# Substitutions in a nanobody against a BrnT family toxin

The target was a BrnT family toxin from Archaeoglobaceae, possibly a single domain of the full protein.

Target sequence: MHYWEEIELIYDDETLNHIVKHNVTIEEVIHVLKHSKKIATKLKEDCYAIIGEYYGRCLALILTREKGNRFILRTARDCNEREKRRYRGKYRK

Starting nanobody (VHH): QVQLVESGGGSVQAGGSLRLSCAASGNISSFFRVGWFRQAPGKEREGVAALLVDSGTTYYADSVKGRFTVSLDNAKNTVYLQMNSLKPEDTALYYCAADESSGVIRFGSAEGMKYWGQGTQVTVSA

The two are predicted to dock like this:
Amino acid sequence: MHYWEEIELIYDDETLNHIVKHNVTIEEVIHVLKHSKKIATKLKEDCYAIIGEYYGRCLALILTREKGNRFILRTARDCNEREKRRYRGKYRK
Amino acid sequence: QVQLVESGGGSVQAGGSLRLSCAASGNISSFFRVGWFRQAPGKEREGVAALLVDSGTTYYADSVKGRFTVSLDNAKNTVYLQMNSLKPEDTALYYCAADESSGVIRFGSAEGMKYWGQGTQVTVSA
């Protein structure tokens, strides 16, 4: 079980430049991890998609496990329509 | 009390190599992250290379990728920066830095670095 609110998060300038192209800030990513209700999906070994919200904005985060409770942010973007429906179906805004 | 002391700086012609050392007075295995920063005259200090102590994961600035290698020798309590194919643009005061805790960390950032050395000068002539 992962307590996403308690993870160590690492990112670099390449990741920052990437998420800026999606109009996503690191502050929004941190908010999703620390404060949002979340859906986590294991995509493959040590790779996870996290769906959450920042004040009504649905965001999808991609994290890879670096070691233990430490994760690297790979990208973040707006949710697609399927992801929005999945999130809202679970948590009913 | 943790002290970091850099050494290995000097003058070298372009294309040359230098190896910087950073000796720690405390147990380096207790750090979360160690790294190298540099500051050229009239410029802001920038991150050059960093290493996560417990995993060995490394970061390099784009300007030094493929030319510089950061490494750690736990037995000698020392961090190294191997600098190859040096360019005049690499001329700067080089600092070793370390931080003890994690959380949300921007790799290559000085933010959160708790211990700093006094620096060692690297000068690369054309």

The site took in strand residues E8 to Y11, E66, K67 and R70, loop residue D12, and helix residues D13, E14, L16, I30 and K34. The binder's CDR3 ran alongside target L9 to Y11, while CDR2 faced E66, K67 and R70. Numbering is sequential along each chain and follows no antibody scheme.

Every structure and binding effect here was computed, so each is a plausible estimate and none is a measurement. Each design changed one binder residue in the current lead, which at first was the starting nanobody.

## I to V at position 105

In CDR3, I105 formed backbone hydrogen bonds with target L9 and Y11. The verdict on V: probably a neutral change. It kept the same bonds, suggesting that the main chain mattered more here than one methyl group. The lead retained I105.

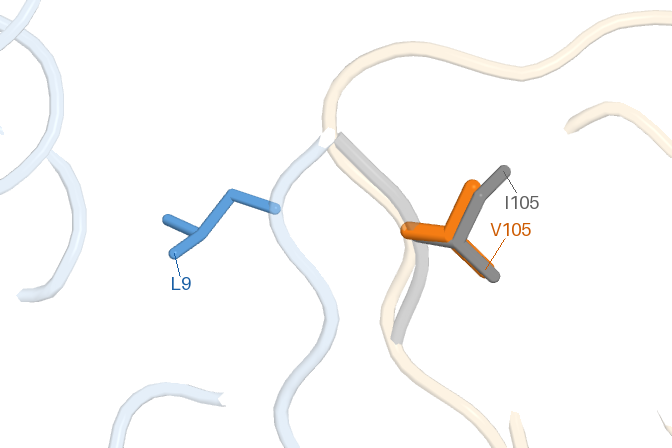
I to V at binder position 105 near target L9, with the old side chain gray, the new one orange and target residues blue. Each close-up shows one of several predicted models, with close polar atoms joined by dashes; the text follows the consensus of the predictions, so the two can differ.

## S to G at position 55

S55, in CDR2, hydrogen-bonded to target E66. Engineered into the current lead, G was predicted to loosen binding, and it was dropped. It only grazed E66, while binder D54 moved its salt bridge from R70 to K67 and its backbone hydrogen bond from K67 to R70. Losing the hydroxyl probably left this loop less well anchored.

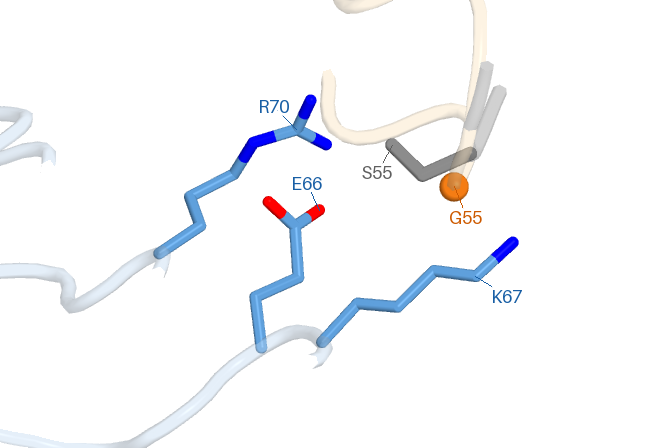
S to G at binder position 55, with target E66, K67 and R70.

## F to I at position 107

F107, in CDR3, lay against target I10 and D12 and shared a backbone hydrogen bond with Y11. With I in place, the binder was predicted to outperform the current lead, and it took over. I107 kept the backbone bond and the D12 contact but added nothing, so the contacts did not explain the gain. The preference of β-branched residues for an extended backbone may have helped.

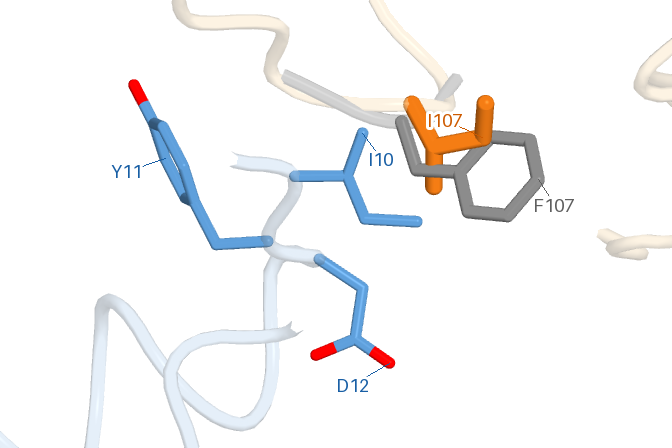
F to I at binder position 107, with target I10, Y11 and D12.

## R to G at position 106

R106, in CDR3, rested on target Y11 and L16 and formed a salt bridge with D13. Per the model, G probably impaired recognition severely, and it was rejected. The complex could not be placed reliably. Removing the side chain presumably gave up both packing and polar contact while making the loop more flexible.

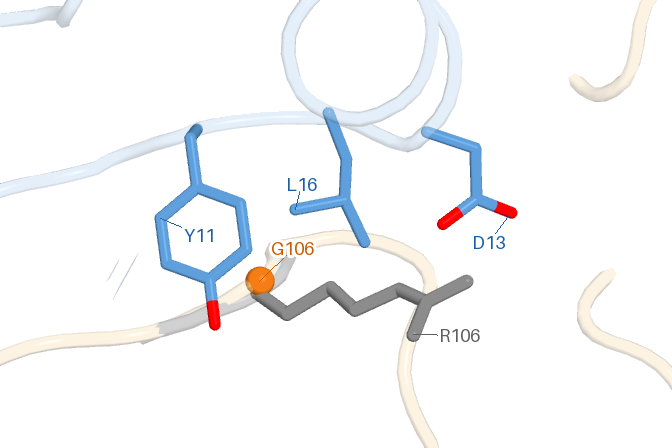
R to G at binder position 106, with target Y11, D13 and L16.

## S to Y at position 102

S102, in CDR3, touched target E8 and hydrogen-bonded to it. The verdict on Y: probably a much worse binder, so S stayed. Y102 kept both interactions, and binder S55 gained contact with K67. These contacts did not account for the drop, though the large ring may have been hard to accommodate.

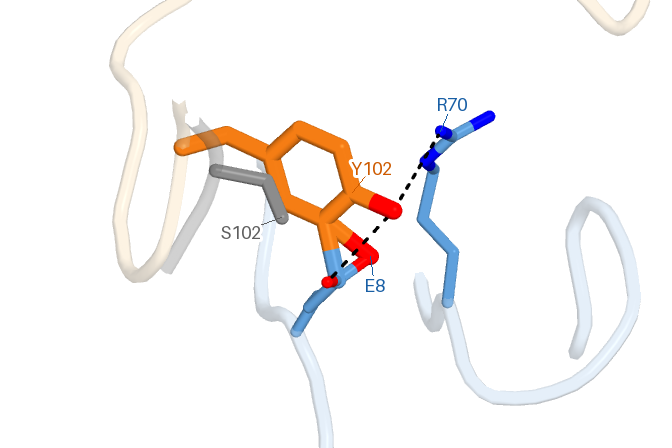
S to Y at binder position 102, with target E8 and R70.

## S to P at position 102

This design again replaced the S that hydrogen-bonded to target E8. Introduced into the current lead, P was predicted to weaken binding sharply and was discarded. It still touched E8 but made no hydrogen bond, and binder R106 lost contact with L16. Together with Y, this suggested a need for a residue that was both small and polar.

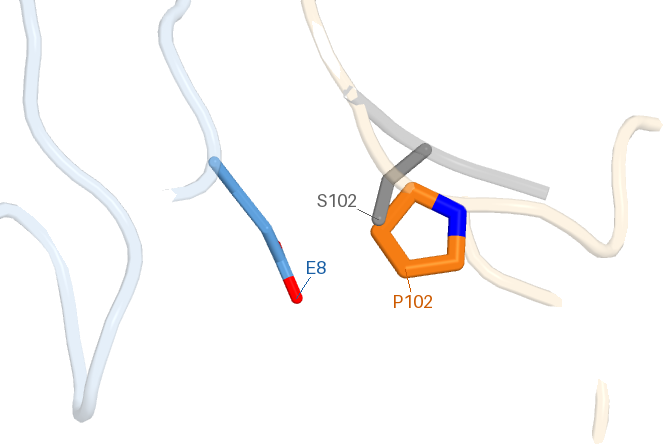
S to P at binder position 102, with target E8.

## D to S at position 54

D54, in CDR2, made a salt bridge with target R70 and a backbone hydrogen bond to K67. With S in place, the binder was predicted to fall far behind the current lead, which stood. S54 hydrogen-bonded to E66 and leaned on K67, while binder T57 lost its E66 bond and R106 left L16. New packing by binder L52 and S55 apparently could not replace a negative charge beside the target's basic residues.

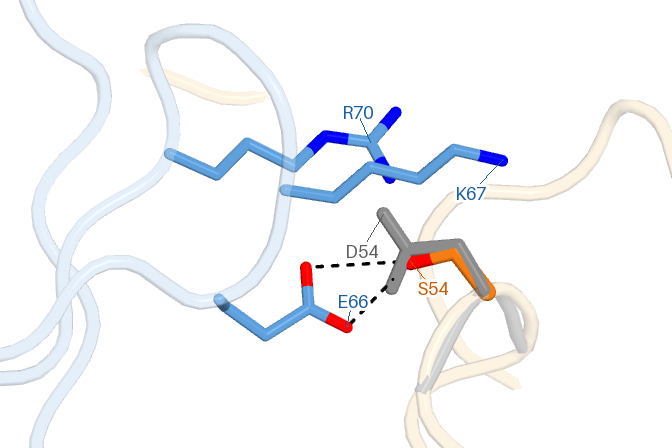
D to S at binder position 54, with the old binder laid onto the new pose and target E66, K67 and R70 shown.

## G to S at position 103

G103, in CDR3, shared a backbone hydrogen bond with target L9. Per the model, S probably impaired recognition, and it was not kept. The backbone bond survived, but neighbouring binder S102 lost its hold on E8. Even a small side chain seemed to disturb this stretch.

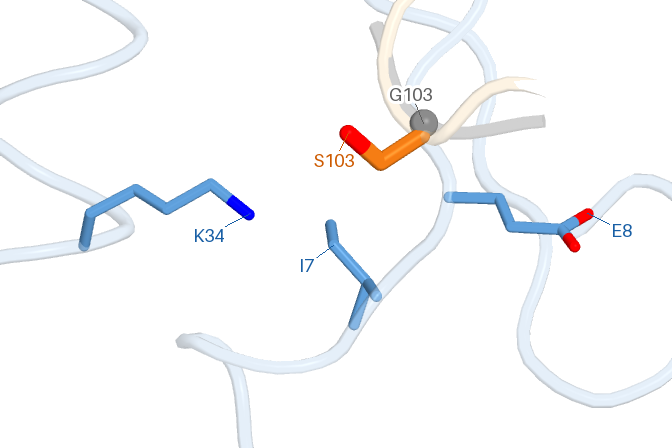
G to S at binder position 103, with target I7, E8 and K34.

## G to L at position 103

The same G, bonded through its backbone to target L9, was next replaced by L. The verdict: probably a far worse binder, so G remained. No dependable binding arrangement emerged. The position may have lacked room for a side chain, or required a backbone shape that G adopts most easily.

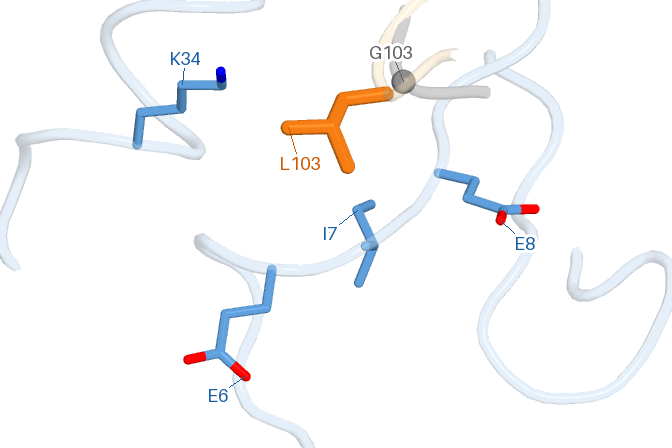
G to L at binder position 103, with target E6, I7, E8 and K34.

## S to G at position 55, alongside I107

The S hydrogen-bonded to target E66 was replaced again, now in the lead carrying I107. Here G was predicted to loosen binding and was set aside. It barely reached E66 and R70, and binder D54 again traded its R70 salt bridge for one with K67. Binder T57 gained a backbone hydrogen bond to E66 and L52 touched I10, but these seemingly did not make up for the hydroxyl.

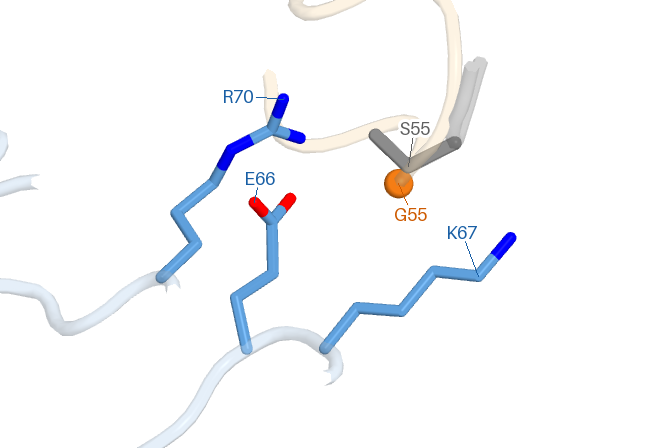
S to G at binder position 55 in the I107 background, with target E66, K67 and R70.

## R to N at position 106

R106 still contacted target Y11 and L16 and paired with D13. With N in place, the binder was predicted to surpass the current lead, and the substitution was carried forward. N106 lay against Y11 and D12 and hydrogen-bonded to D13. The salt bridge and L16 contact thus appeared dispensable, perhaps because a short amide could reach D13 without ordering a long, flexible side chain.

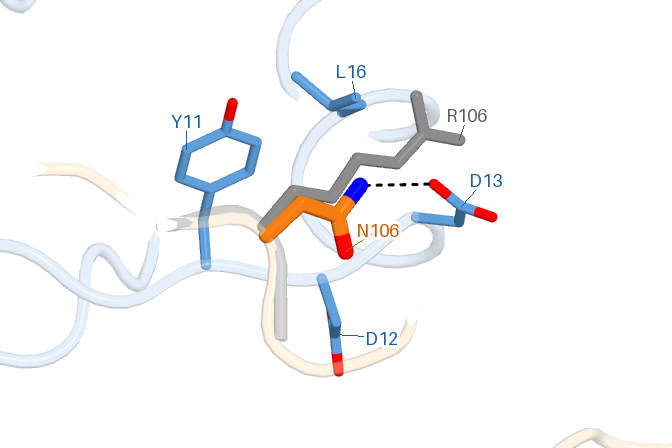
R to N at binder position 106, with target Y11, D12, D13 and L16.

## V to I at position 104

V104, in CDR3, sat in a hydrophobic patch formed by target L9, Y11 and I30. Per the model, I probably enhanced recognition, and this design became the current lead. I104 touched the same residues, although binder T57 lost some packing against E66. The extra methyl group likely filled the patch more fully.

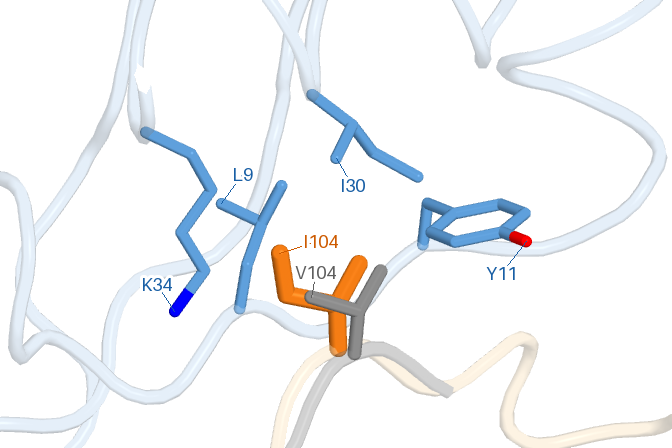
V to I at binder position 104, with target L9, Y11, I30 and K34.

## I to L at position 104

I104, nestled against target L9, Y11 and I30, was exchanged for its isomer. The verdict on L: probably a much worse binder, so I stayed. L104 reached L9 and I30 but lost Y11. Since V and I both branch at the β carbon and both touched Y11, shape appeared to matter as well as hydrophobicity.

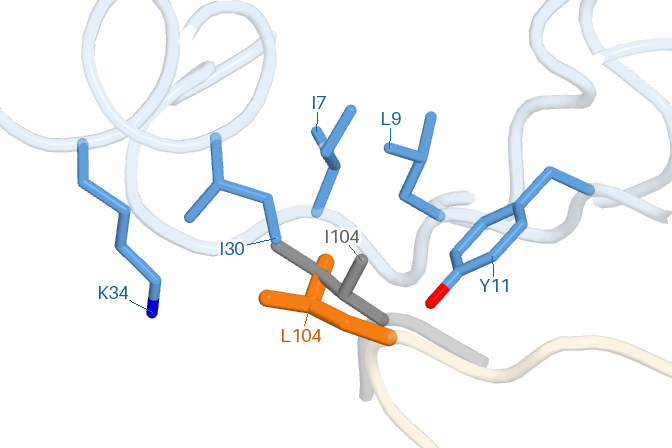
I to L at binder position 104, with target I7, L9, Y11, I30 and K34.

## I to P at position 107

In the current lead, I107 contacted target I10 and made a backbone hydrogen bond with Y11. Built into this lead, P was predicted to weaken binding greatly and was rejected. The binder's placement was too uncertain to read contacts from. P lacks a backbone NH and restricts the chain, so it probably broke the pairing that F and I both supported.

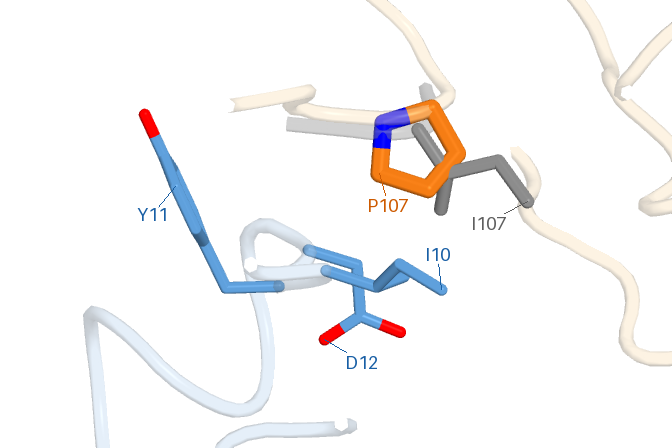
I to P at binder position 107, with target I10, Y11 and D12.

## G to V at position 103

G103 still held its backbone hydrogen bond with target L9. With V in place, the binder was predicted to underperform the current lead by a wide margin, and G was retained. The L9 bond persisted and binder I107 gained contact with D12, but S102 lost E8 and I104 lost Y11. As with S, a side chain here seemed to displace its neighbours, and the bulkier V and L cost more.

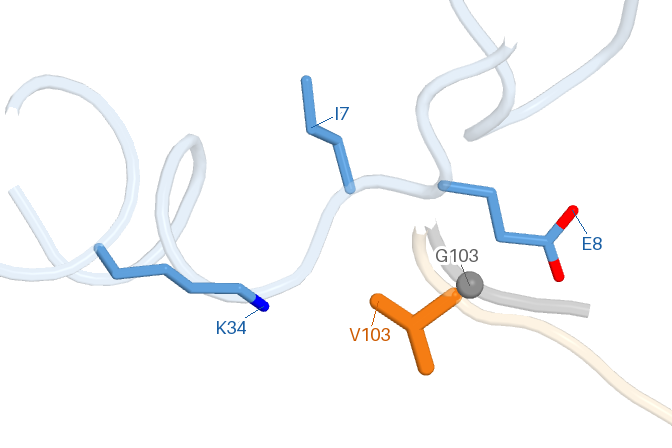
G to V at binder position 103, with target I7, E8 and K34.

## N to M at position 106

N106 touched target Y11 and D12 and hydrogen-bonded to D13. Per the model, M probably impaired recognition, so N was kept. M106 spread across Y11, D12, D13 and L16 but made no hydrogen bond. Broader packing apparently did not replace a polar partner for D13, which both R and N had supplied.

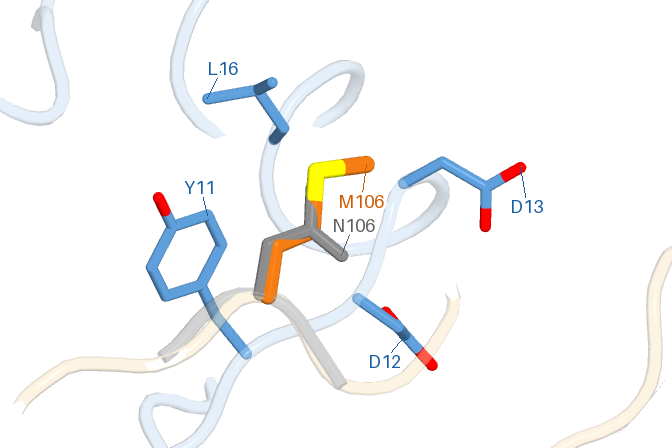
N to M at binder position 106, with target Y11, D12, D13 and L16.

## The final design

The best design carried V to I at position 104, R to N at position 106 and F to I at position 107. It was predicted to bind far better than the start, and its interface was modelled with confidence.

Final sequence: QVQLVESGGGSVQAGGSLRLSCAASGNISSFFRVGWFRQAPGKEREGVAALLVDSGTTYYADSVKGRFTVSLDNAKNTVYLQMNSLKPEDTALYYCAADESSGIINIGSAEGMKYWGQGTQVTVSA

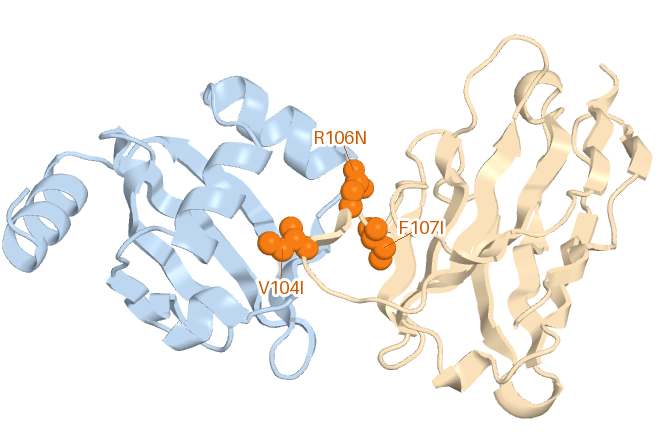
The whole final complex, with the target pale blue, the binder pale orange and side chains that differ from the start as orange spheres.

## What this target wants from a binder

The predictions favored a CDR3 that paired with the target backbone at L9 and Y11 through binder positions 103, 105 and 107. Along it, they preferred a small polar S at 102 for target E8, G at 103, and a β-branched I at 104 for the L9, Y11 and I30 patch. Either I or V suited 105. Position 106 did best with a compact hydrogen-bonding N for target D13, and 107 with I.

In CDR2, they favored an acidic D54 for target R70 and a hydroxyl at 55 for E66. Other contacts in the final model went untested: binder F32 and L52 on target I10 and R70, T57 with E66, and Y59 on D12. Binder framework K65 also paired with target E14, although binder D62 placed a like charge nearby.

The changes to avoid, by these predictions, were adding a side chain at 103, Y or P at 102, L at 104, G or M at 106, P at 107, and removing the charge at 54 or the hydroxyl at 55.